Researcher: How does a binder grip a surface where acidic glutamates lie among histidines, glutamine and a little hydrophobic carbon? Burying polar groups costs them their water, so they need new partners. That is the problem posed by this site on a bacterial PqqD family protein.

The target sequence is: MALFRKHKERSTITREQALSCTPVRNETVSWTHLPSGLVQLEYVLMLKPFLLTIFERFSSSQAEKPKRTLELDELGSEVWQMLDGSRTTADIIKEFAAHHGISSHEAEHSITLFLRALGKRGLIALR

The starting nanobody is: EVQLVESGGGVVQPGGSLRLSCVASRIAFRFSSFAWYRQTPGNQRDWLATIYPTGVPGYADSVKGRFTVSRDNAKNTVYLQMNSLRPEDTALYYCRDGKYDYWGQGTLVTVSS

Computed backbone of the complex, before any changes:
Amino acid sequence: MALFRKHKERSTITREQALSCTPVRNETVSWTHLPSGLVQLEYVLMLKPFLLTIFERFSSSQAEKPKRTLELDELGSEVWQMLDGSRTTADIIKEFAAHHGISSHEAEHSITLFLRALGKRGLIALR
Amino acid sequence: EVQLVESGGGVVQPGGSLRLSCVASRIAFRFSSFAWYRQTPGNQRDWLATIYPTGVPGYADSVKGRFTVSRDNAKNTVYLQMNSLRPEDTALYYCRDGKYDYWGQGTLVTVSS
């Protein structure tokens, strides 16, 4: 499943092309470790123009756009740390499958769903 | 029964280094994440670092750049290399297994002149 070149409705890229991309943390995204050691991400919601106008009416501060936090579980926190620009999606799947004792199919499914979710939120870039 | 045994603590001068070890007795060591925590009297345990099955690490801001976590799956051992130690690093250091939530007994590190 291609995560970032386009959504499903308009183009096909091969699975091989998608897996050869290198996901990397977007350097402008704020993130921290919770006291538990889990990763928490902070990102700005992509609101429709109508909803953004409503939000601005309720806000007393122009400096505060709607923001969301996302707490990753332990597996998500691990994958987030792997997104340093050194690994293709295929590399991540292979390493994750091997080191967690799961099949490549299970790892591919979980990893691609996770990366797609991060990409939709602007939290990662593909190179 | 799972046992985690920390070692390598001791007394060291400020600016010094220590390497802590955590030996685990478990079948599934290579599939578990491990974390280091520390505790001072009257306080809760503070997370310091995690080493994941893939070998990637995570660090608390307070120790990033000074501490390095690593693992040796052949020896069922997790390490914490602590450099540039400061008096505020004085604490009881614990190893924790994230999958089964086991803790060791701790090893004491004292940083003083």

Modeller: The structures are computed rather than measured, as is every verdict on whether a change helps binding, harms it or makes no difference. Numbering is sequential along each chain, with no antibody scheme. The nanobody's CDR1 and CDR2 loops meet two target helices, one carrying Glu74 to Met82 and the other His99 and His100. Its framework Trp47 rests on the target's His33, Ser36 and Gly37.

Researcher: Each step builds on the best design so far. What does R30L/Y52H do to the starting one?

Modeller: It makes a much poorer predicted binder. Arg30 in CDR1 only grazes target His99, while Tyr52 in CDR2 lies against target Ser77 and Glu78. With both replaced, no reliable bound arrangement emerges. Losing the tyrosine's packing is a plausible cause, but this step cannot separate the changes.

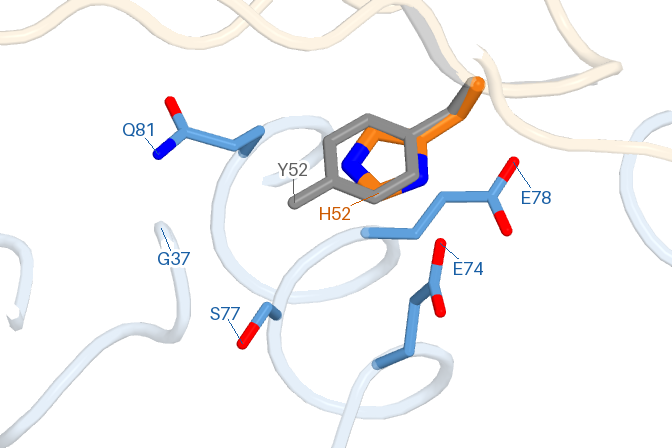
Y52H overlaid on the earlier pose, with the old side chain gray, the new one orange and target residues, including Ser77 and Glu78, blue. Only one of the repeated predictions is pictured each time, with dashes for its possible hydrogen bonds; some don't hold up in repeat predictions, and the text doesn't count them.

Researcher: What about T54K in CDR2?

Modeller: That is also a far poorer predicted binder. Thr54 hydrogen-bonds to target Glu78 through its backbone and hydroxyl, and nestles against target Met82 and His99. Lysine might seem a natural partner for glutamate, yet the variant cannot be placed with confidence. Its long side chain probably cannot reproduce that compact fit.

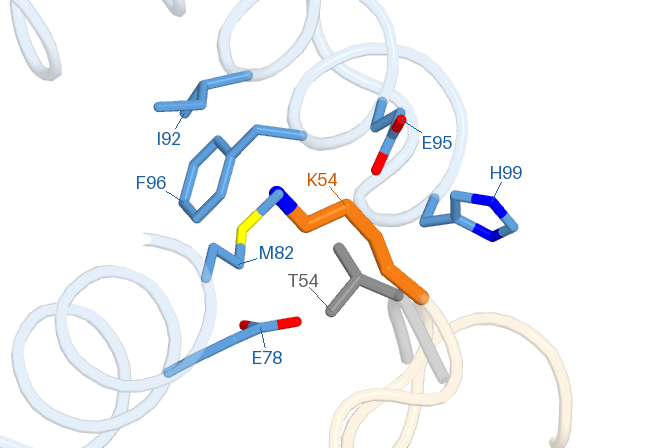
T54K overlaid on the earlier pose, near target Glu78, Met82 and His99.

Researcher: And S33V in CDR1?

Modeller: The result is a much poorer predicted binder. Ser33 hydrogen-bonds to target Glu74, and with valine the docking becomes uncertain. Valine offers methyl groups in place of a hydroxyl, which probably leaves the carboxylate crowded and short of a donor.

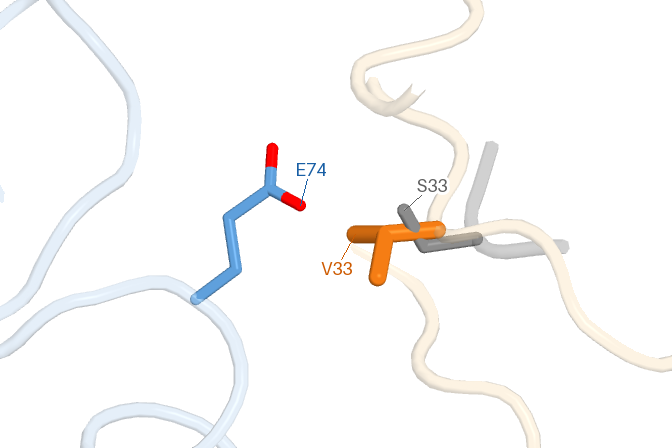
S33V beside target Glu74.

Researcher: How does P53N fare?

Modeller: It is a far poorer predicted binder. Pro53 in CDR2 sits against target His99 and His100, with a backbone hydrogen bond to His99. The asparagine variant finds no convincing position. Proline restricts the backbone and presents a compact nonpolar ring, and either property may matter.

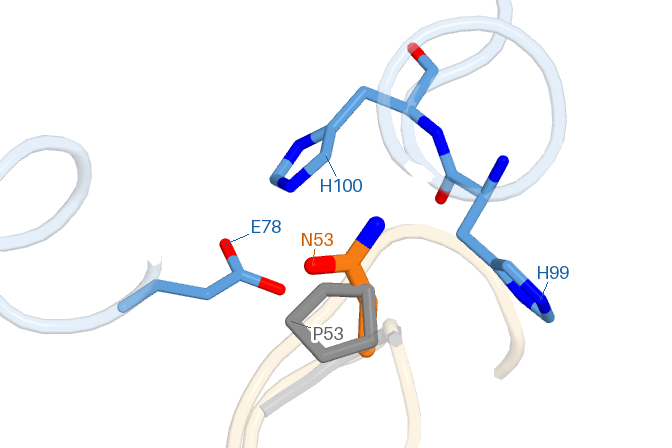
P53N overlaid on the earlier pose, with target Glu78, His99 and His100.

Researcher: What happens with Y52D/Y59R, both in CDR2?

Modeller: Together they give a much poorer predicted binder, with no dependable model of the complex. Tyr59 uses its backbone to bond to target His33, which arginine could in principle also do. Aspartate at 52 removes a packing ring and would bring negative charge near target Glu78. That makes it the likelier cause, though the step does not isolate it.

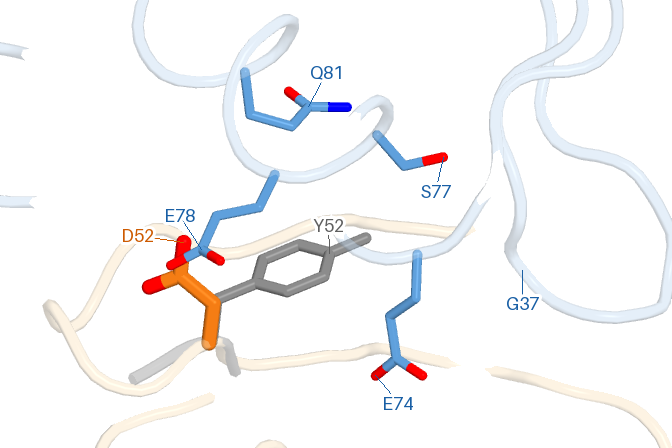
Y52D overlaid on the earlier pose, near target Glu74, Ser77 and Glu78.

Researcher: What does S32N do?

Modeller: It yields a better predicted binder and is carried forward. Neither serine nor asparagine at this CDR1 position keeps a steady contact with the target, so its contacts do not explain the gain. An effect on the loop's shape is possible.

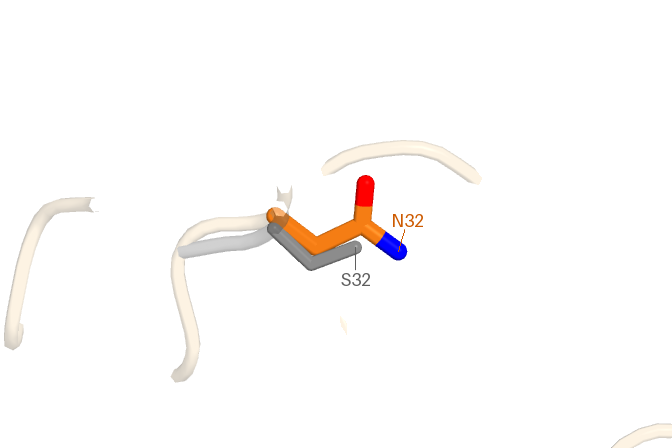
S32N, with no target residue close enough to be drawn.

Researcher: With Asn32 in place, what about R30Y/Y52G?

Modeller: This variant is a far poorer predicted binder. In the best design so far, Arg30 hydrogen-bonds to the backbone of target Ala98, and Tyr52 still covers target Ser77 and Glu78. Replacing both leaves the binding geometry unresolved. Glycine has no side chain to fill the ring's space, although the change at 30 may contribute too.

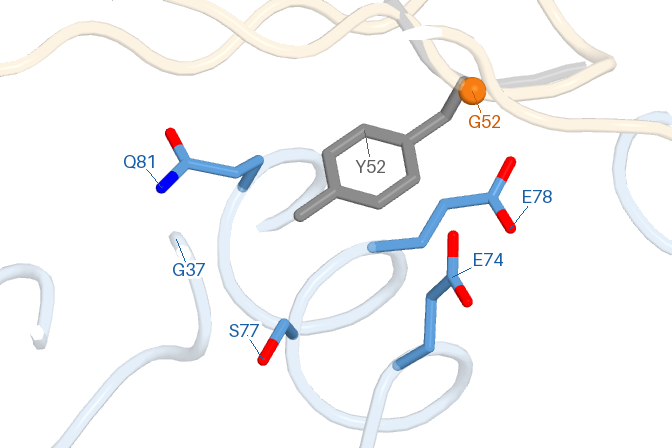
Y52G overlaid on the earlier pose, by target Ser77, Glu78 and Gln81.

Researcher: And F31G in CDR1?

Modeller: That is a better predicted binder, and Gly31 joins Asn32. Phe31 leans on target His99, His100 and Gly101. Glycine gives up that packing and forms a backbone-to-backbone hydrogen bond with His99. Its small size and flexibility probably let the main chain approach the end of the helix.

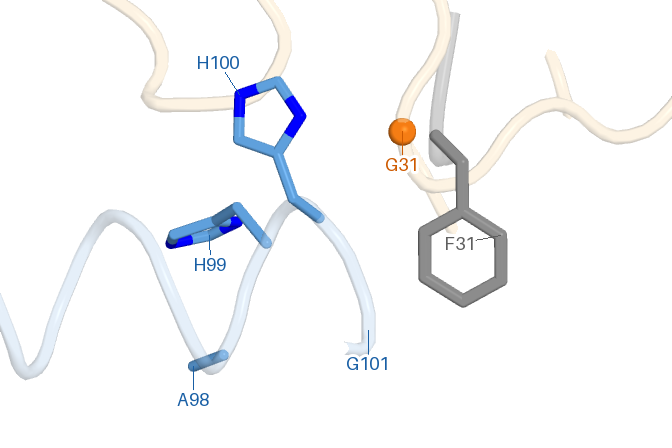
F31G next to target Ala98, His99, His100 and Gly101.

Researcher: What comes of R30Q/G98R?

Modeller: A better predicted binder, which becomes the best design so far. Gln30 trades the arginine's bond to target Ala98 for packing against target His100 and Gly101. In CDR3, the binder's Gly98 hardly reaches target Glu74, whereas Arg98 lies against it, forms a salt bridge with it and hydrogen-bonds to the backbone of target Ser36. Charge pairing is an attractive explanation, but the gain belongs to the changes jointly.

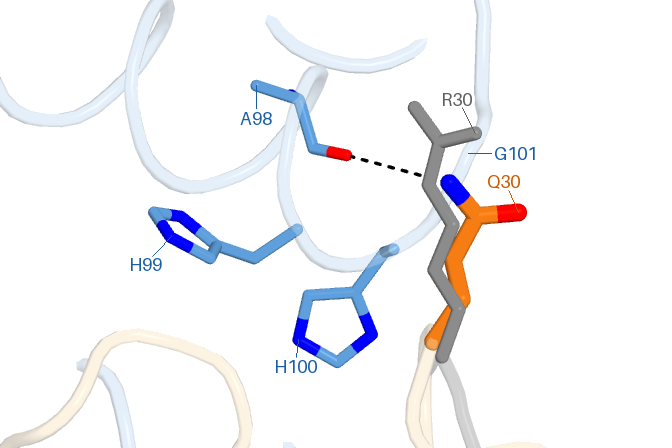
R30Q near target Ala98, His99, His100 and Gly101.

Researcher: What if that design then takes R98I?

Modeller: It becomes a poorer predicted binder. Ile98 still touches target Glu74 but can make neither the salt bridge nor the bond to target Ser36, and the binder's Gln30 and Gly31 lose their contacts too. Its Ser33 gains packing and a backbone bond with Glu74, and its Tyr37 bonds to the backbone of target Pro35, apparently without making up the loss.

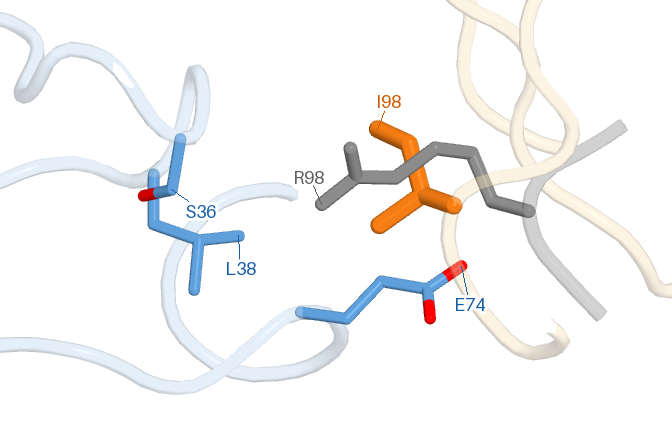
R98I with target Ser36, Leu38 and Glu74.

Researcher: How about Y59H/R98L?

Modeller: This too is a poorer predicted binder, so Arg98 stays. His59 preserves the backbone bond to target His33, but Leu98 merely brushes target Glu74, and the contacts of Gln30 and Gly31 again disappear. Taken with the isoleucine result, this suggests that hydrophobic bulk cannot replace arginine's charge and hydrogen bonding.

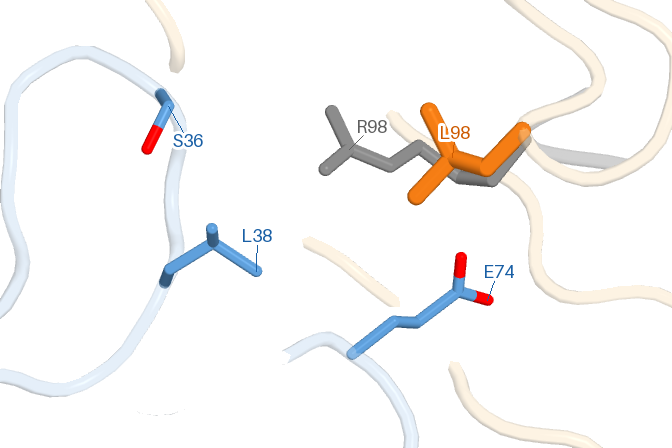
R98L with target Ser36, Leu38 and Glu74.

Researcher: What is the effect of P57G in CDR2?

Modeller: It is about as good a predicted binder, and is not adopted. Proline and glycine alike only skim target Gln81. The binder's Tyr52 gains a hydrogen bond to Gln81, with no clear net benefit.

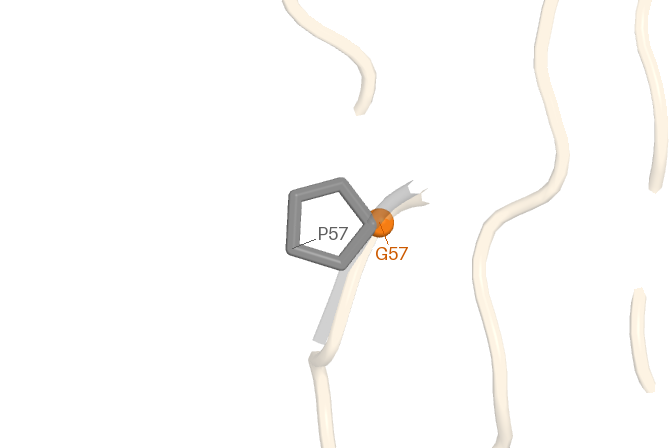
P57G, with no target residue near enough to be shown.

Researcher: And its neighbour, with V56E?

Modeller: That makes a much poorer predicted binder. Val56 rests on target Gln81 and Met82. Glutamate keeps those contacts and adds a salt bridge to target Arg87, while the binder's Arg98 loses its bond to target Ser36. The cost of partly burying a charge beside methionine, on an already acidic surface, may outweigh the new ion pair.

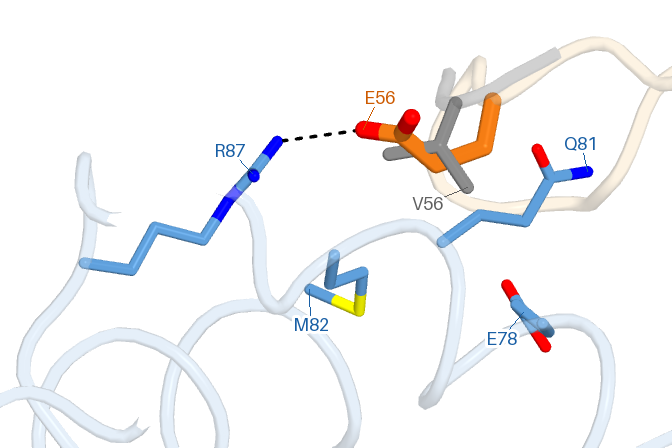
V56E among target Glu78, Gln81, Met82 and Arg87.

Researcher: What does S33D give?

Modeller: A far poorer predicted binder, with no trustworthy placement on the target. Serine's hydroxyl can donate a hydrogen bond to target Glu74, whereas aspartate would confront it with another negative charge. Both valine and aspartate lack that donor and are larger than serine, which may explain their shared outcome.

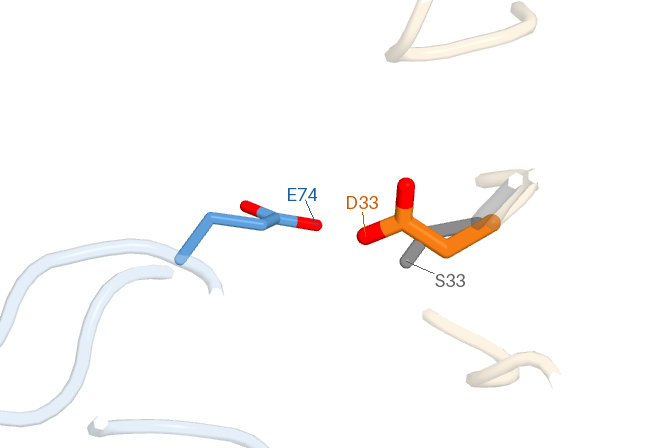
S33D overlaid on the earlier pose, beside target Glu74.

Researcher: How does Y52H do on its own?

Modeller: Alone, it produces a much poorer predicted binder. Tyrosine's packing on target Ser77 and Glu78 gives way to an uncertain complex, and this time the loss belongs to position 52. Histidine's smaller, more polar ring probably covers that stretch of helix less well.

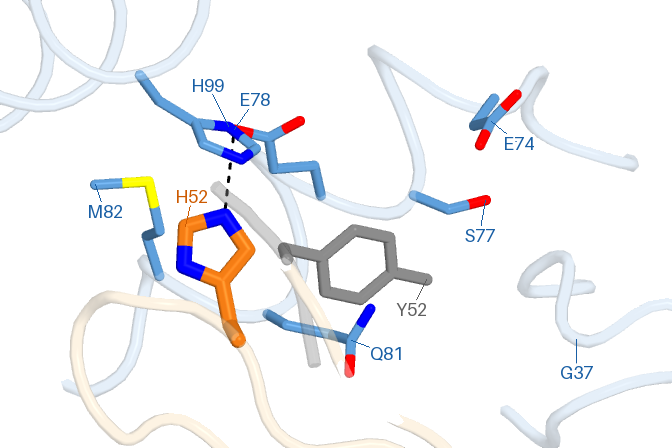
Y52H near target Glu74, Ser77, Glu78 and Gln81.

Researcher: What about P53R?

Modeller: The variant is a far poorer predicted binder. Pro53 fits against target His99 and His100, and with arginine no credible binding mode appears. A long, charged side chain may be hard to accommodate there, and the loop also loses proline's restraint.

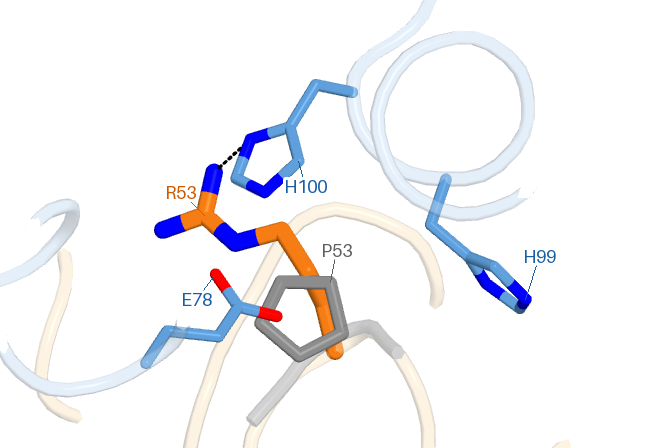
P53R overlaid on the earlier pose, with target Glu78, His99 and His100.

Researcher: And P53Q at the same position?

Modeller: Again a much poorer predicted binder. Gln53 keeps the packing on both target histidines and adds hydrogen bonding to His99, while the binder's Tyr37 bonds to the backbone of target Ser36. However, Gln30 loses its packing and Gly31 its backbone bond. Since all the replacements tried fare badly, proline's compact, rigid shape seems to matter, perhaps partly by leaving room for CDR1.

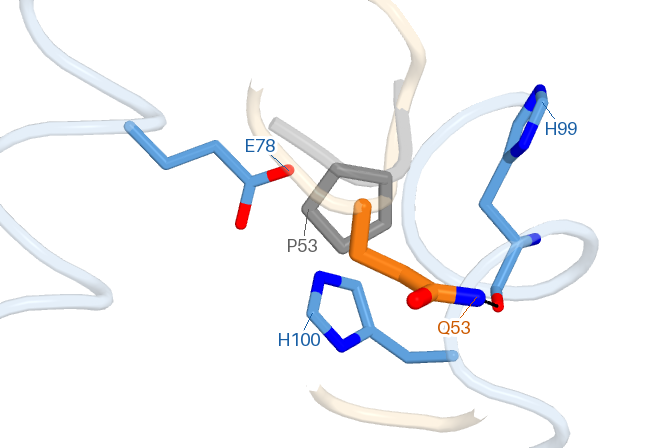
P53Q beside target Glu78, His99 and His100.

Researcher: What does Y59L do?

Modeller: It leaves a roughly equivalent predicted binder, so Tyr59 is retained. Leucine makes the same backbone hydrogen bond to target His33, as histidine does. A contact made through the main chain plausibly depends little on the side chain.

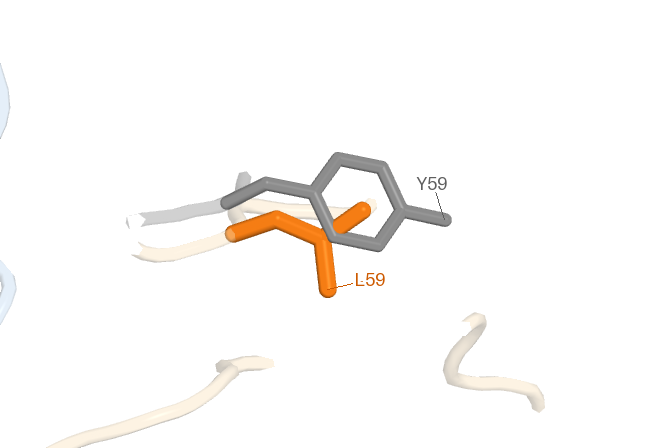
Y59L, with no target residue within drawing distance.

Researcher: And Y52R?

Modeller: That is a much poorer predicted binder. With the ring gone from target Ser77 and Glu78, the nanobody has no well-defined position. Nearby glutamates do not make arginine a substitute, which suggests that this spot depends on tyrosine's broad, flat shape.

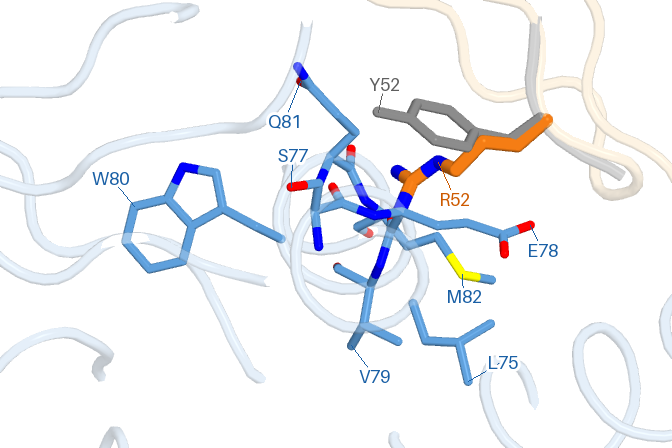
Y52R overlaid on the earlier pose, near target Ser77, Glu78, Gln81 and Met82.

Researcher: Which design is best overall?

Modeller: The one carrying R30Q/F31G/S32N/G98R. It is a far better predicted binder than the start, with a confidently modelled interface.

Its sequence is: EVQLVESGGGVVQPGGSLRLSCVASRIAFQGNSFAWYRQTPGNQRDWLATIYPTGVPGYADSVKGRFTVSRDNAKNTVYLQMNSLRPEDTALYYCRDRKYDYWGQGTLVTVSS

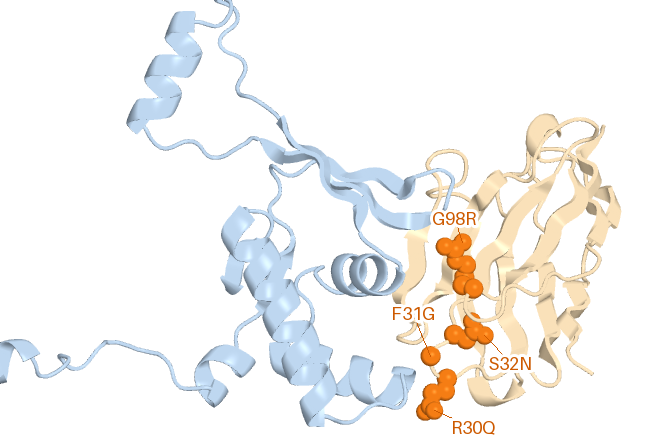
The whole final complex, with the target pale blue, the binder pale orange and side chains that differ from the start as orange spheres.

Researcher: So what does this target want from a binder?

Modeller: The predictions favor a closely fitted CDR2: a broad aromatic Tyr52 on target Ser77 and Glu78, a rigid Pro53 against target His99 and His100, a small hydrogen-bonding Thr54 at target Glu78, and an uncharged Val56 over target Gln81 and Met82. For target Glu74, they favor a small donor, Ser33, and a long cation, Arg98. In CDR1 they prefer Gly31, whose backbone reaches target His99, and Asn32, for unclear reasons. Gln30 adds packing, though its own contribution is not isolated. Trp47 and the backbone of residue 59 hold target His33, and binder positions 57 and 59 tolerate the single changes tried.

The predictions argue against acidic residues at binder positions 33 and 56, valine at 33, aliphatic replacements for Arg98, and long positive side chains at 52, 53 or 54. An added salt bridge or hydrogen bond is not enough by itself to make a better predicted binder, because the rest of the interface still has to fit.